The target was a helix-turn-helix domain-containing protein.

Target sequence (residues cited without a prefix): MGTTNLNISVIDKRMLKQSEAASYTGLPIKHFKTACPVRPVELKQGTLLWDRRDIDLWIDDVKSGLVTDTRETILDRLG

Starting antibody Fv (heavy chain H: and light chain L:, each numbered sequentially): VH: QVQLQQSGPRLVRPSQTLSLTCAISGDSVSASDIDWNWIRQSPSRGLEWLGYTGYYGELYNDYAVSVKSRITVNPDTSRNQFTLQLNSVTPEDTALYYCARSGGNDAFEYWGQGTLVTVSS VL: QSALTQPASVSGSPGQSITISCTGTSSDIGKLYSVSWYQQHPDKAPKVLLYYTDRRASGVSSRFSGSKSGNTASLTISGLQAEDQADYHCSSYSLELGLVFGGGTKLTVL

In silico complex, binder last:
């Protein structure tokens, strides 16, 4: 018996692993690793997740010019 | 428990390609959000990160600026290992080479045993 | 010469506290968003002590702590013991350079 369980979540995730956080910002993983100042939350030892709300706040700061170096660096790399 | 076992030649001639292999047990080379790194150490330059391969939805690589024109790091899912190829070596590439695993914390928590590679005629 | 500067050596006596600095020397690396610290005994691979500036790796003694101020991160070892004699390396990520290690600090316990 071959059974495949497909779990489809309709709830927007708040806590994102690194690849999901990078995807959420639209940045390649290399740029996310170096440009994102958000500290991940450690829900249990060794499990690091980015709070989407913290990423939203950072992006808002970039848009308003409060984090100009980071924004300009990101835009330059994206070309 | 994750373990990394290195293999490869210890003597390489100048201008040739240095090739090293790191076999993985206790994890998968294709594991999501895990970086499989090569790092080297010499008395004159200390620890020097060379590059990684990892899966973030798709395969990604990043390489140190100092070697990016000569380096390739590739995963091998069928053998559960990853490799270093460093082209056009010179005696300045003589070093102790390590493979290492890092995750979302970007810290190297698991290291191979080290392979001393000498580049000389 | 690394984009992360560490003192070449530091010494202390058993029971004392010592601090090793790691300073970013460029605008990119000097932000120090994620700093890791490694201990390395002779003929051994490095062992991670801290990541994300102040988070201890599994099994690492609470005698090891980290902090950051401006463009300088610090590793503090309290209650210094003979087995703490080793080389200590910091690392951080740079968009321009990739991952960078400091030059290393030799800790001598006298």
């Amino acid at each position: 018996m071959g059974t495949t369980n497909l779990n489809i979540s309709v709830i927007d995730k708040r806590m994102l692993k690194q690849s999901e956080a990078a995807s959420y910002t639209g940045l390649p993983i290399k740029h996310f690793k170096t440009a994102c100042p958000v500290r991940p939350v450690e829900l249990k030892q060794g499990t690091l997740l980015w709070d989407r709300r913290d990423i939203d706040l950072w992006i808002d700061d970039v848009k308003s010019g409060l984090v100009t170096d980071t924004r300009e660096t990101i835009l330059d790399r994206l070309g | 428990q994750v373990q990394l076992q290195q293999s490869g030649p210890r003597l390489v001639r100048p201008s040739q390609t240095l090739s090293l292999t790191c076999a993985i047990s206790g994890d998968s080379v294709s594991a999501s959000d895990i970086d499989w790194n090569w790092i080297r150490q010499s008395p004159s330059r200390g620890l020097e990160w060379l590059g990684y391969t990892g899966y973030y939805g798709e395969l990604y690589n990043d390489y140190a600026v100092s070697v990016k024109s000569r380096i390739t790091v590739n995963p091998d899912t069928s053998r559960n290992q990853f490799t270093l190829q460093l082209n056009s070596v010179t005696p300045e590439d003589t070093a102790l080479y390590y493979c290492a695993r890092s995750g979302g914390n970007d810290a190297f928590e698991y290291w191979g045993q080290g392979t001393l590679v000498t580049v000389s005629s | 010469q690394s984009a992360l500067t560490q003192p070449a050596s530091v010494s202390g006596s058993p029971g004392q506290s010592i601090t090793i600095s790691c300073t970013g020397t460029s605008s990119d690396i000097g932000k120090l968003y994620s700093v890791s610290w490694y201990q390395q005994h002779p003929d051994k691979a490095p062992k991670v002590l801290l990541y994300y500036t102040d988070r201890r790796a599994s099994g690492v003694s609470s005698r090891f702590s980290g902090s950051k101020s401006g463009n300088t991160a610090s590793l503090t070892i309290s209650g210094l013991q003979a087995e703490d004699q080793a080389d200590y390396h910091c690392s951080s990520y740079s968009l321009e350079l990739g991952l960078v290690f400091g030059g290393g600090t030799k800790l001598t316990v006298l």

Every structure and outcome described here came from a model's prediction, not from an experiment.

Step 1 made the mutation H:G104Y in CDR-H3. This variant was predicted to engage the target far less strongly than the starting design, which remained the running best. H:Gly104 had just grazed Gln18, Leu48 and Trp50, and with tyrosine the binder could not be placed reliably. There was probably no room for a ring.

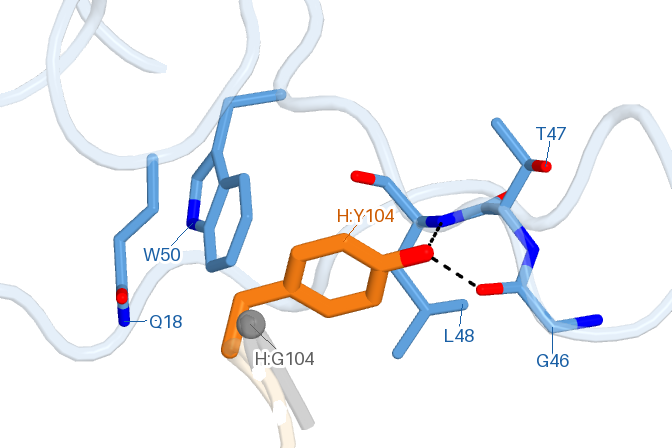
H:G104Y, with the old side chain in gray, the new one in orange and target residues including Gln18, Leu48 and Trp50 in blue. In every panel, a dashed line is a polar contact in that particular model; the text follows the consensus of the predictions, so the two can differ.

In step 2 the binder took on L:R55Y in CDR-L2. The predicted result was improved binding, and the mutation was kept. Arginine had held its positive charge close to Arg39. Tyrosine preserved the hydrogen bond to the Pro40 backbone and lay against Arg39, Glu42 and Leu48, so it likely both relieved repulsion and added packing.

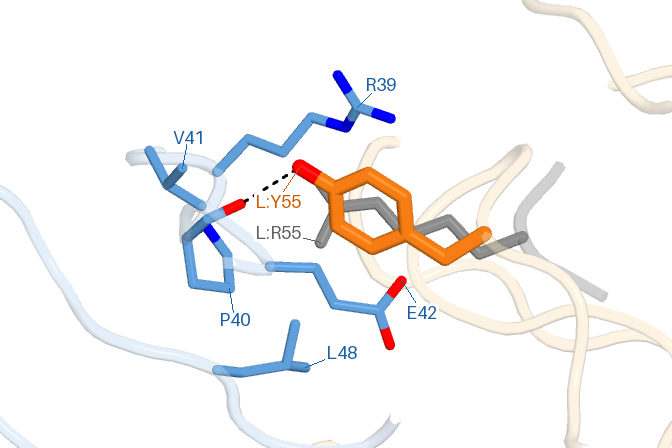
L:R55Y with Arg39, Pro40, Glu42 and Leu48.

Versus the running best, L:T53V in CDR-L2, step 3, was predicted to bind better and was carried forward. Threonine had made no lasting target contact, and valine only brushed Arg39. Elsewhere, the L:Leu95 backbone gained a hydrogen bond to Arg77. These small changes did not clearly explain the gain.

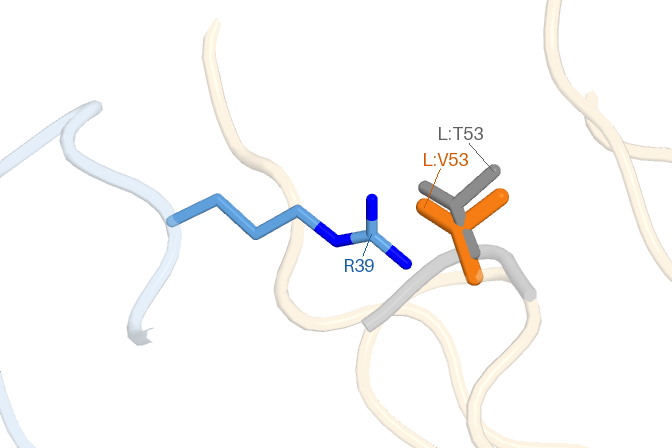
L:T53V with Arg39.

Step 4, H:N61Q in CDR-H2, basically left predicted binding where it was and was not kept. A glancing contact with Lys30 disappeared, H:Lys68 came near that like-charged residue, and L:Tyr52 left Trp50, apparently at little cost.

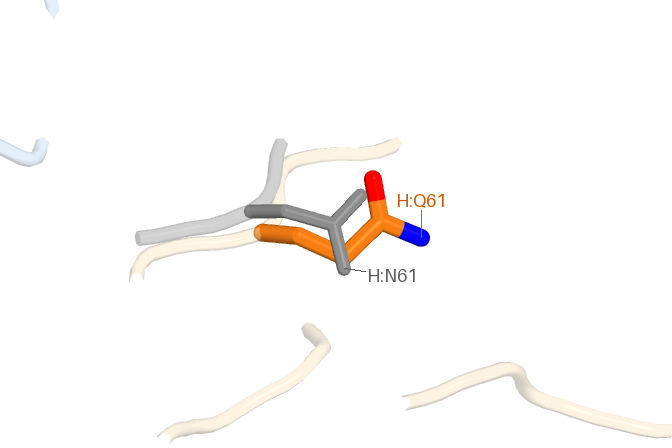
H:N61Q, with no target residue near enough to draw.

Step 5 paired L:Y33R in CDR-L1 with L:D54E in CDR-L2. The modelled variant engaged the target far less strongly than the running best did and was dropped. L:Glu54 retained the salt bridge to Arg39, but L:Arg33 traded tyrosine's packing against Arg39 for a hydrogen bond to the Thr34 backbone. Other light-chain contacts with Thr34 and Trp50 were lost. Swapping a ring for a positive charge near Arg39 may have hurt, though neither mutation was tested alone.

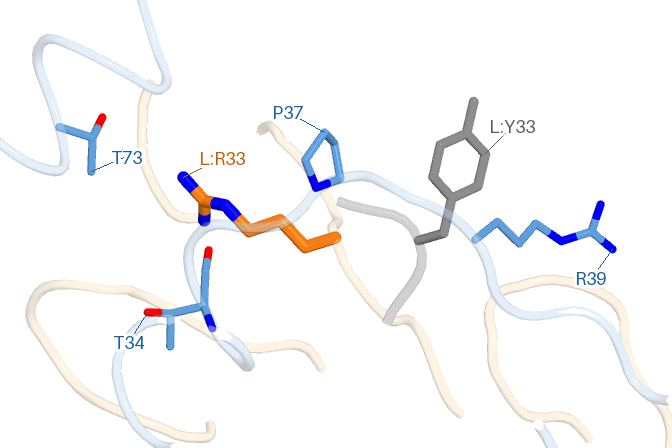
L:Y33R with Thr34, Pro37, Arg39 and Thr73.

Step 6 gave the binder H:D33Y in CDR-H1. The result was a large loss of predicted binding, and the mutation was discarded. Aspartate had nestled against Lys17 and Ser19, hydrogen bonding to the serine's side chain and backbone. Tyrosine rested on Ile29 instead, and other heavy-chain contacts rearranged, suggesting that a bulky ring could not replace this polar anchor.

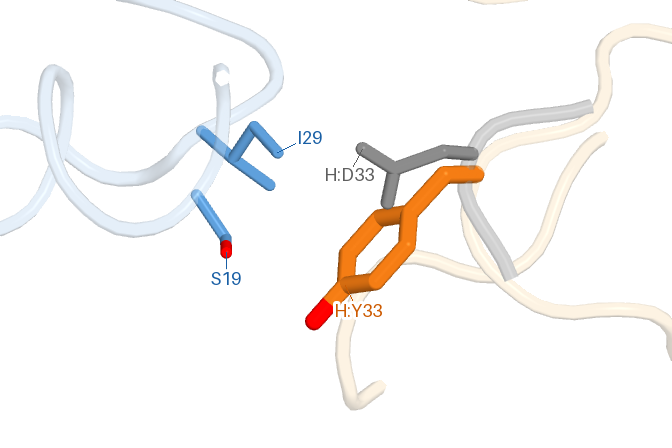
H:D33Y with Ser19 and Ile29, the old binder overlaid on the new pose.

Step 7 combined H:D35E in CDR-H1 and H:Y55P in CDR-H2. Versus the running best, the pair was predicted to bind about equally well and was set aside. H:Glu35 maintained the salt bridge to Lys33, while neither residue at H:55 steadily touched the target. New contacts with Lys17 and Ala35 may have offset losses at Ser19.

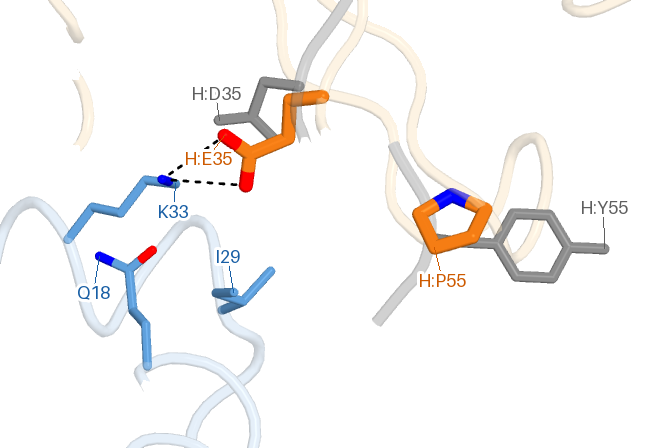
H:D35E and H:Y55P with Gln18, Ile29 and Lys33.

In step 8, H:D33H and L:Y55Q together pushed predicted binding sharply downward and were rejected. No dependable bound arrangement emerged. The pair removed both the carboxylate at Ser19 and the ring against Arg39, Glu42 and Leu48, so either or both could have been responsible.

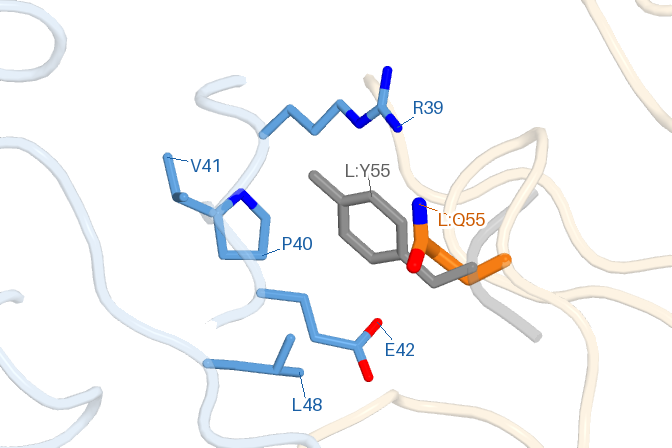
L:Y55Q with Arg39, Pro40, Glu42 and Leu48.

Step 9 joined H:D35E to H:S102L in CDR-H3. This variant was predicted to engage the target more strongly than the running best, and replaced it. H:Glu35 kept the Lys33 salt bridge, and H:Leu102 lightly touched that lysine, where serine had made no stable contact. H:Asp62 gained a salt bridge to Lys30 and L:Tyr51 a hydrogen bond to the Gly46 backbone, while L:Leu95 lost its Thr73 contact and Arg77 hydrogen bond. Leucine may have filled space beside Lys33, but its contribution was not isolated.

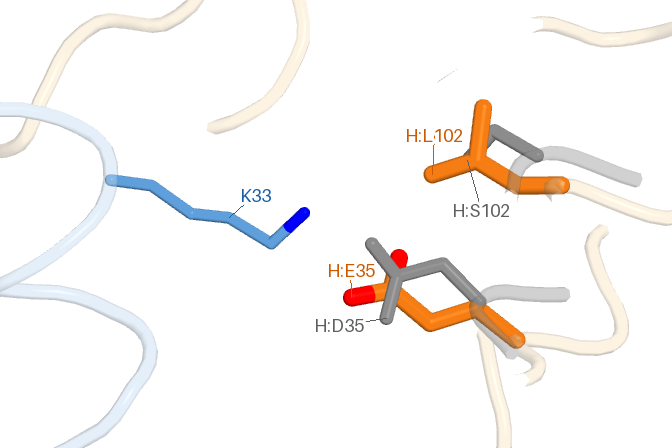
H:D35E and H:S102L with Lys33.

When the binder took on H:Y56I in CDR-H2 at step 10, the predicted result was little change in binding, and tyrosine stayed. Isoleucine still met Ile29 but no longer Ser19. New contacts between H:Asn105 and Gly46 perhaps compensated for H:Asp106 letting go of Gln18 and Lys33.

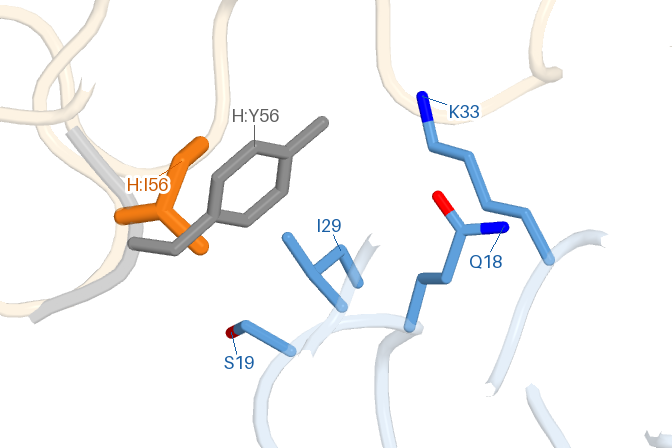
H:Y56I with Gln18, Ser19, Ile29 and Lys33.

Step 11 introduced H:N105V in CDR-H3 and L:Y52W in CDR-L2. Versus the running best, the modelled pair bound about equally well and was not adopted. H:Val105 leaned on Gly46, whereas asparagine had met Leu48. L:Trp52 kept tyrosine's contacts with Pro40, Leu48 and Trp50 and spread onto Val38 and Arg39, while hydrogen bonds to Gln18 and Gly46 were lost elsewhere.

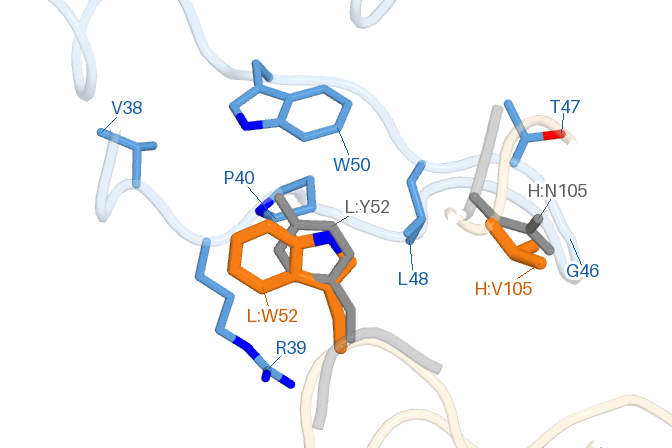
L:Y52W and H:N105V with Val38, Arg39, Pro40, Gly46, Leu48 and Trp50.

Step 12, L:Y52F, moved predicted binding basically nowhere, and the running best stood. Phenylalanine reproduced the packing against Pro40, Leu48 and Trp50, and the hydrogen bond to Arg39 survived because it came from the binder's backbone. The hydroxyl appeared dispensable.

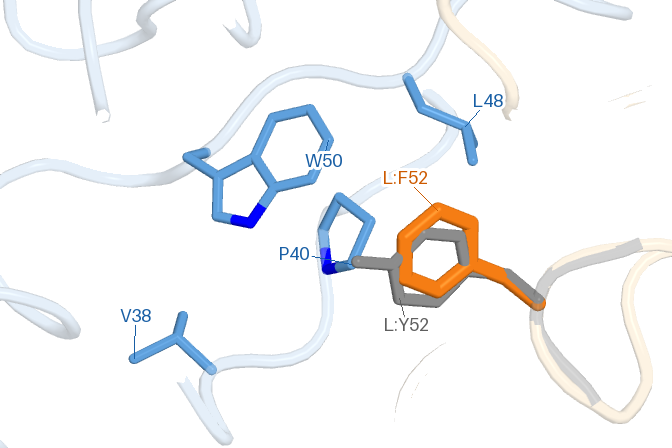
L:Y52F with Val38, Pro40, Leu48 and Trp50.

Step 13 paired L:Y52W with L:S58Y, also in CDR-L2. The variant was predicted to engage the target about as strongly as the running best and was not kept. Tryptophan again extended to Val38 and Arg39, and L:Tyr58 touched Gln45 as serine had. The larger side chains brought no evident net benefit.

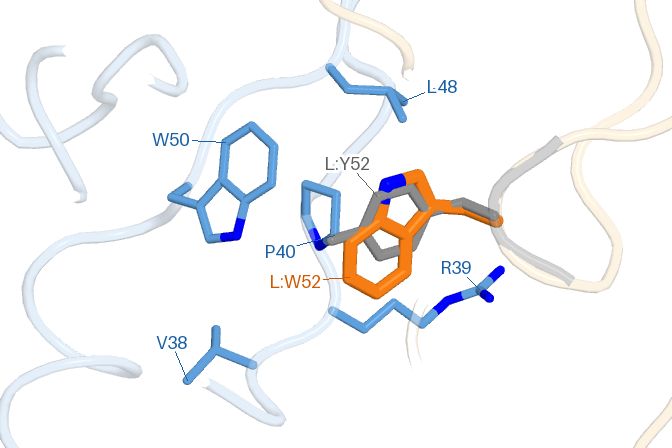
L:Y52W with Val38, Arg39, Pro40, Leu48 and Trp50.

Giving the binder H:D33E in step 14 produced essentially no change in computed binding, so aspartate stayed. Glutamate gave up the hydrogen bonds to the Gln18 and Ser19 backbone, but kept the bond to the Ser19 side chain and formed a salt bridge with Lys17. A longer acid seemed able to serve as the anchor.

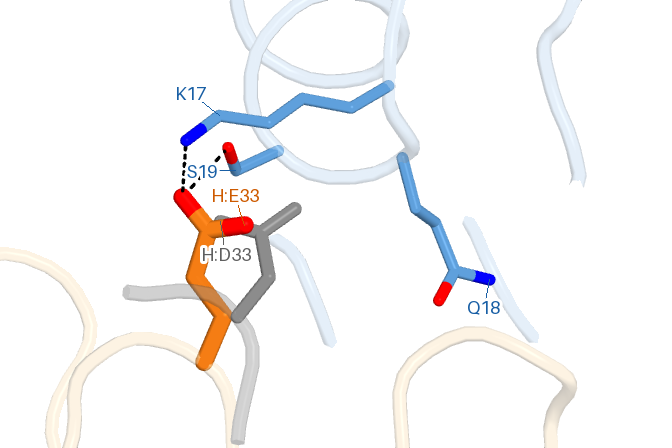
H:D33E with Lys17, Gln18 and Ser19.

Versus the running best, L:Y55D in step 15 was predicted to bind worse and was dropped. Aspartate formed a salt bridge with Arg39, but sat near the similarly charged Glu42 and lost tyrosine's packing and Pro40 hydrogen bond. With Arg39 and Glu42 both nearby, a charge of either sign probably met some repulsion here.

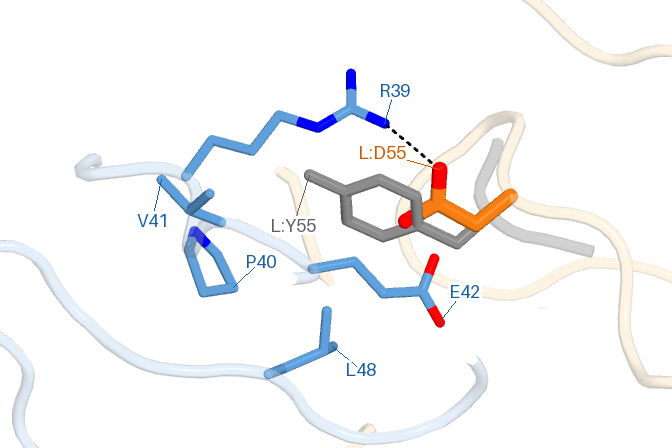
L:Y55D with Arg39, Pro40, Glu42 and Leu48.

Step 16, H:E35L, basically left predicted binding level and was not carried forward. Leucine gave up the salt bridge and only skimmed Lys33, while H:Tyr56 gained a hydrogen bond to Gln18. The bridge appeared expendable, perhaps because H:Asp106 also paired with Lys33.

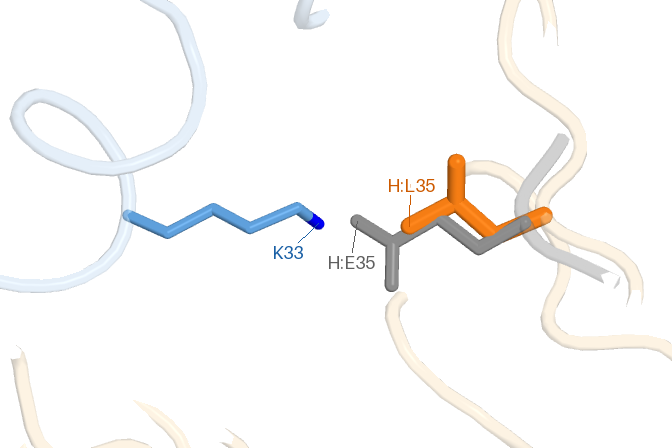
H:E35L with Lys33.

In step 17, the L:Y55W variant was predicted to engage the target less strongly than the running best and was rejected. Tryptophan covered Arg39, Pro40, Val41, Glu42 and Leu48 but lacked tyrosine's hydrogen bond to the Pro40 backbone. Broader packing apparently did not make up for that loss.

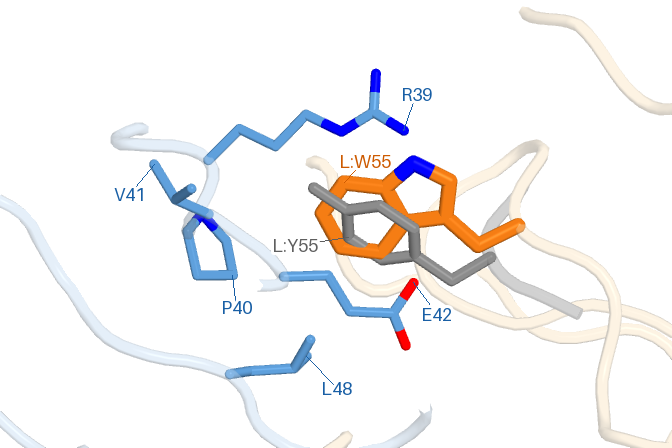
L:Y55W with Arg39, Pro40, Val41, Glu42 and Leu48.

The best design overall came from step 9. It carried L:R55Y, L:T53V, H:D35E and H:S102L, and was predicted to bind far better than the start, with a confidently modelled interface.

Final sequence: VH: QVQLQQSGPRLVRPSQTLSLTCAISGDSVSASDIEWNWIRQSPSRGLEWLGYTGYYGELYNDYAVSVKSRITVNPDTSRNQFTLQLNSVTPEDTALYYCARLGGNDAFEYWGQGTLVTVSS VL: QSALTQPASVSGSPGQSITISCTGTSSDIGKLYSVSWYQQHPDKAPKVLLYYVDYRASGVSSRFSGSKSGNTASLTISGLQAEDQADYHCSSYSLELGLVFGGGTKLTVL

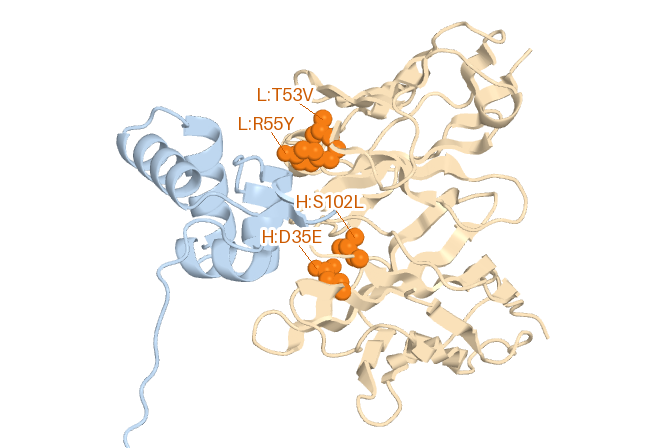
The final complex, with the target in pale blue, the binder in pale orange and side chains that differ from the start as orange spheres.

On the light chain, the predictions favored aromatic rings over the target surface formed by Arg39, Pro40, Glu42, Leu48 and Trp50. Tyrosine did best at L:55, probably because it combined neutrality, packing and a hydrogen bond to the Pro40 backbone. L:52 was more permissive, accepting tyrosine, phenylalanine or, in paired mutations, tryptophan. Valine was preferred to threonine at L:53 for unclear reasons.

On the heavy chain, they favored an acid of either length at H:33, facing Lys17 and Ser19, and glycine over tyrosine at H:104. Around Lys33, H:Glu35 and H:Leu102 helped as a pair, although H:35 did not then need its charge. The changes to avoid were bulky rings at H:33 or H:104, a charge or tryptophan at L:55, and the combinations L:Y33R with L:D54E and H:D33H with L:Y55Q.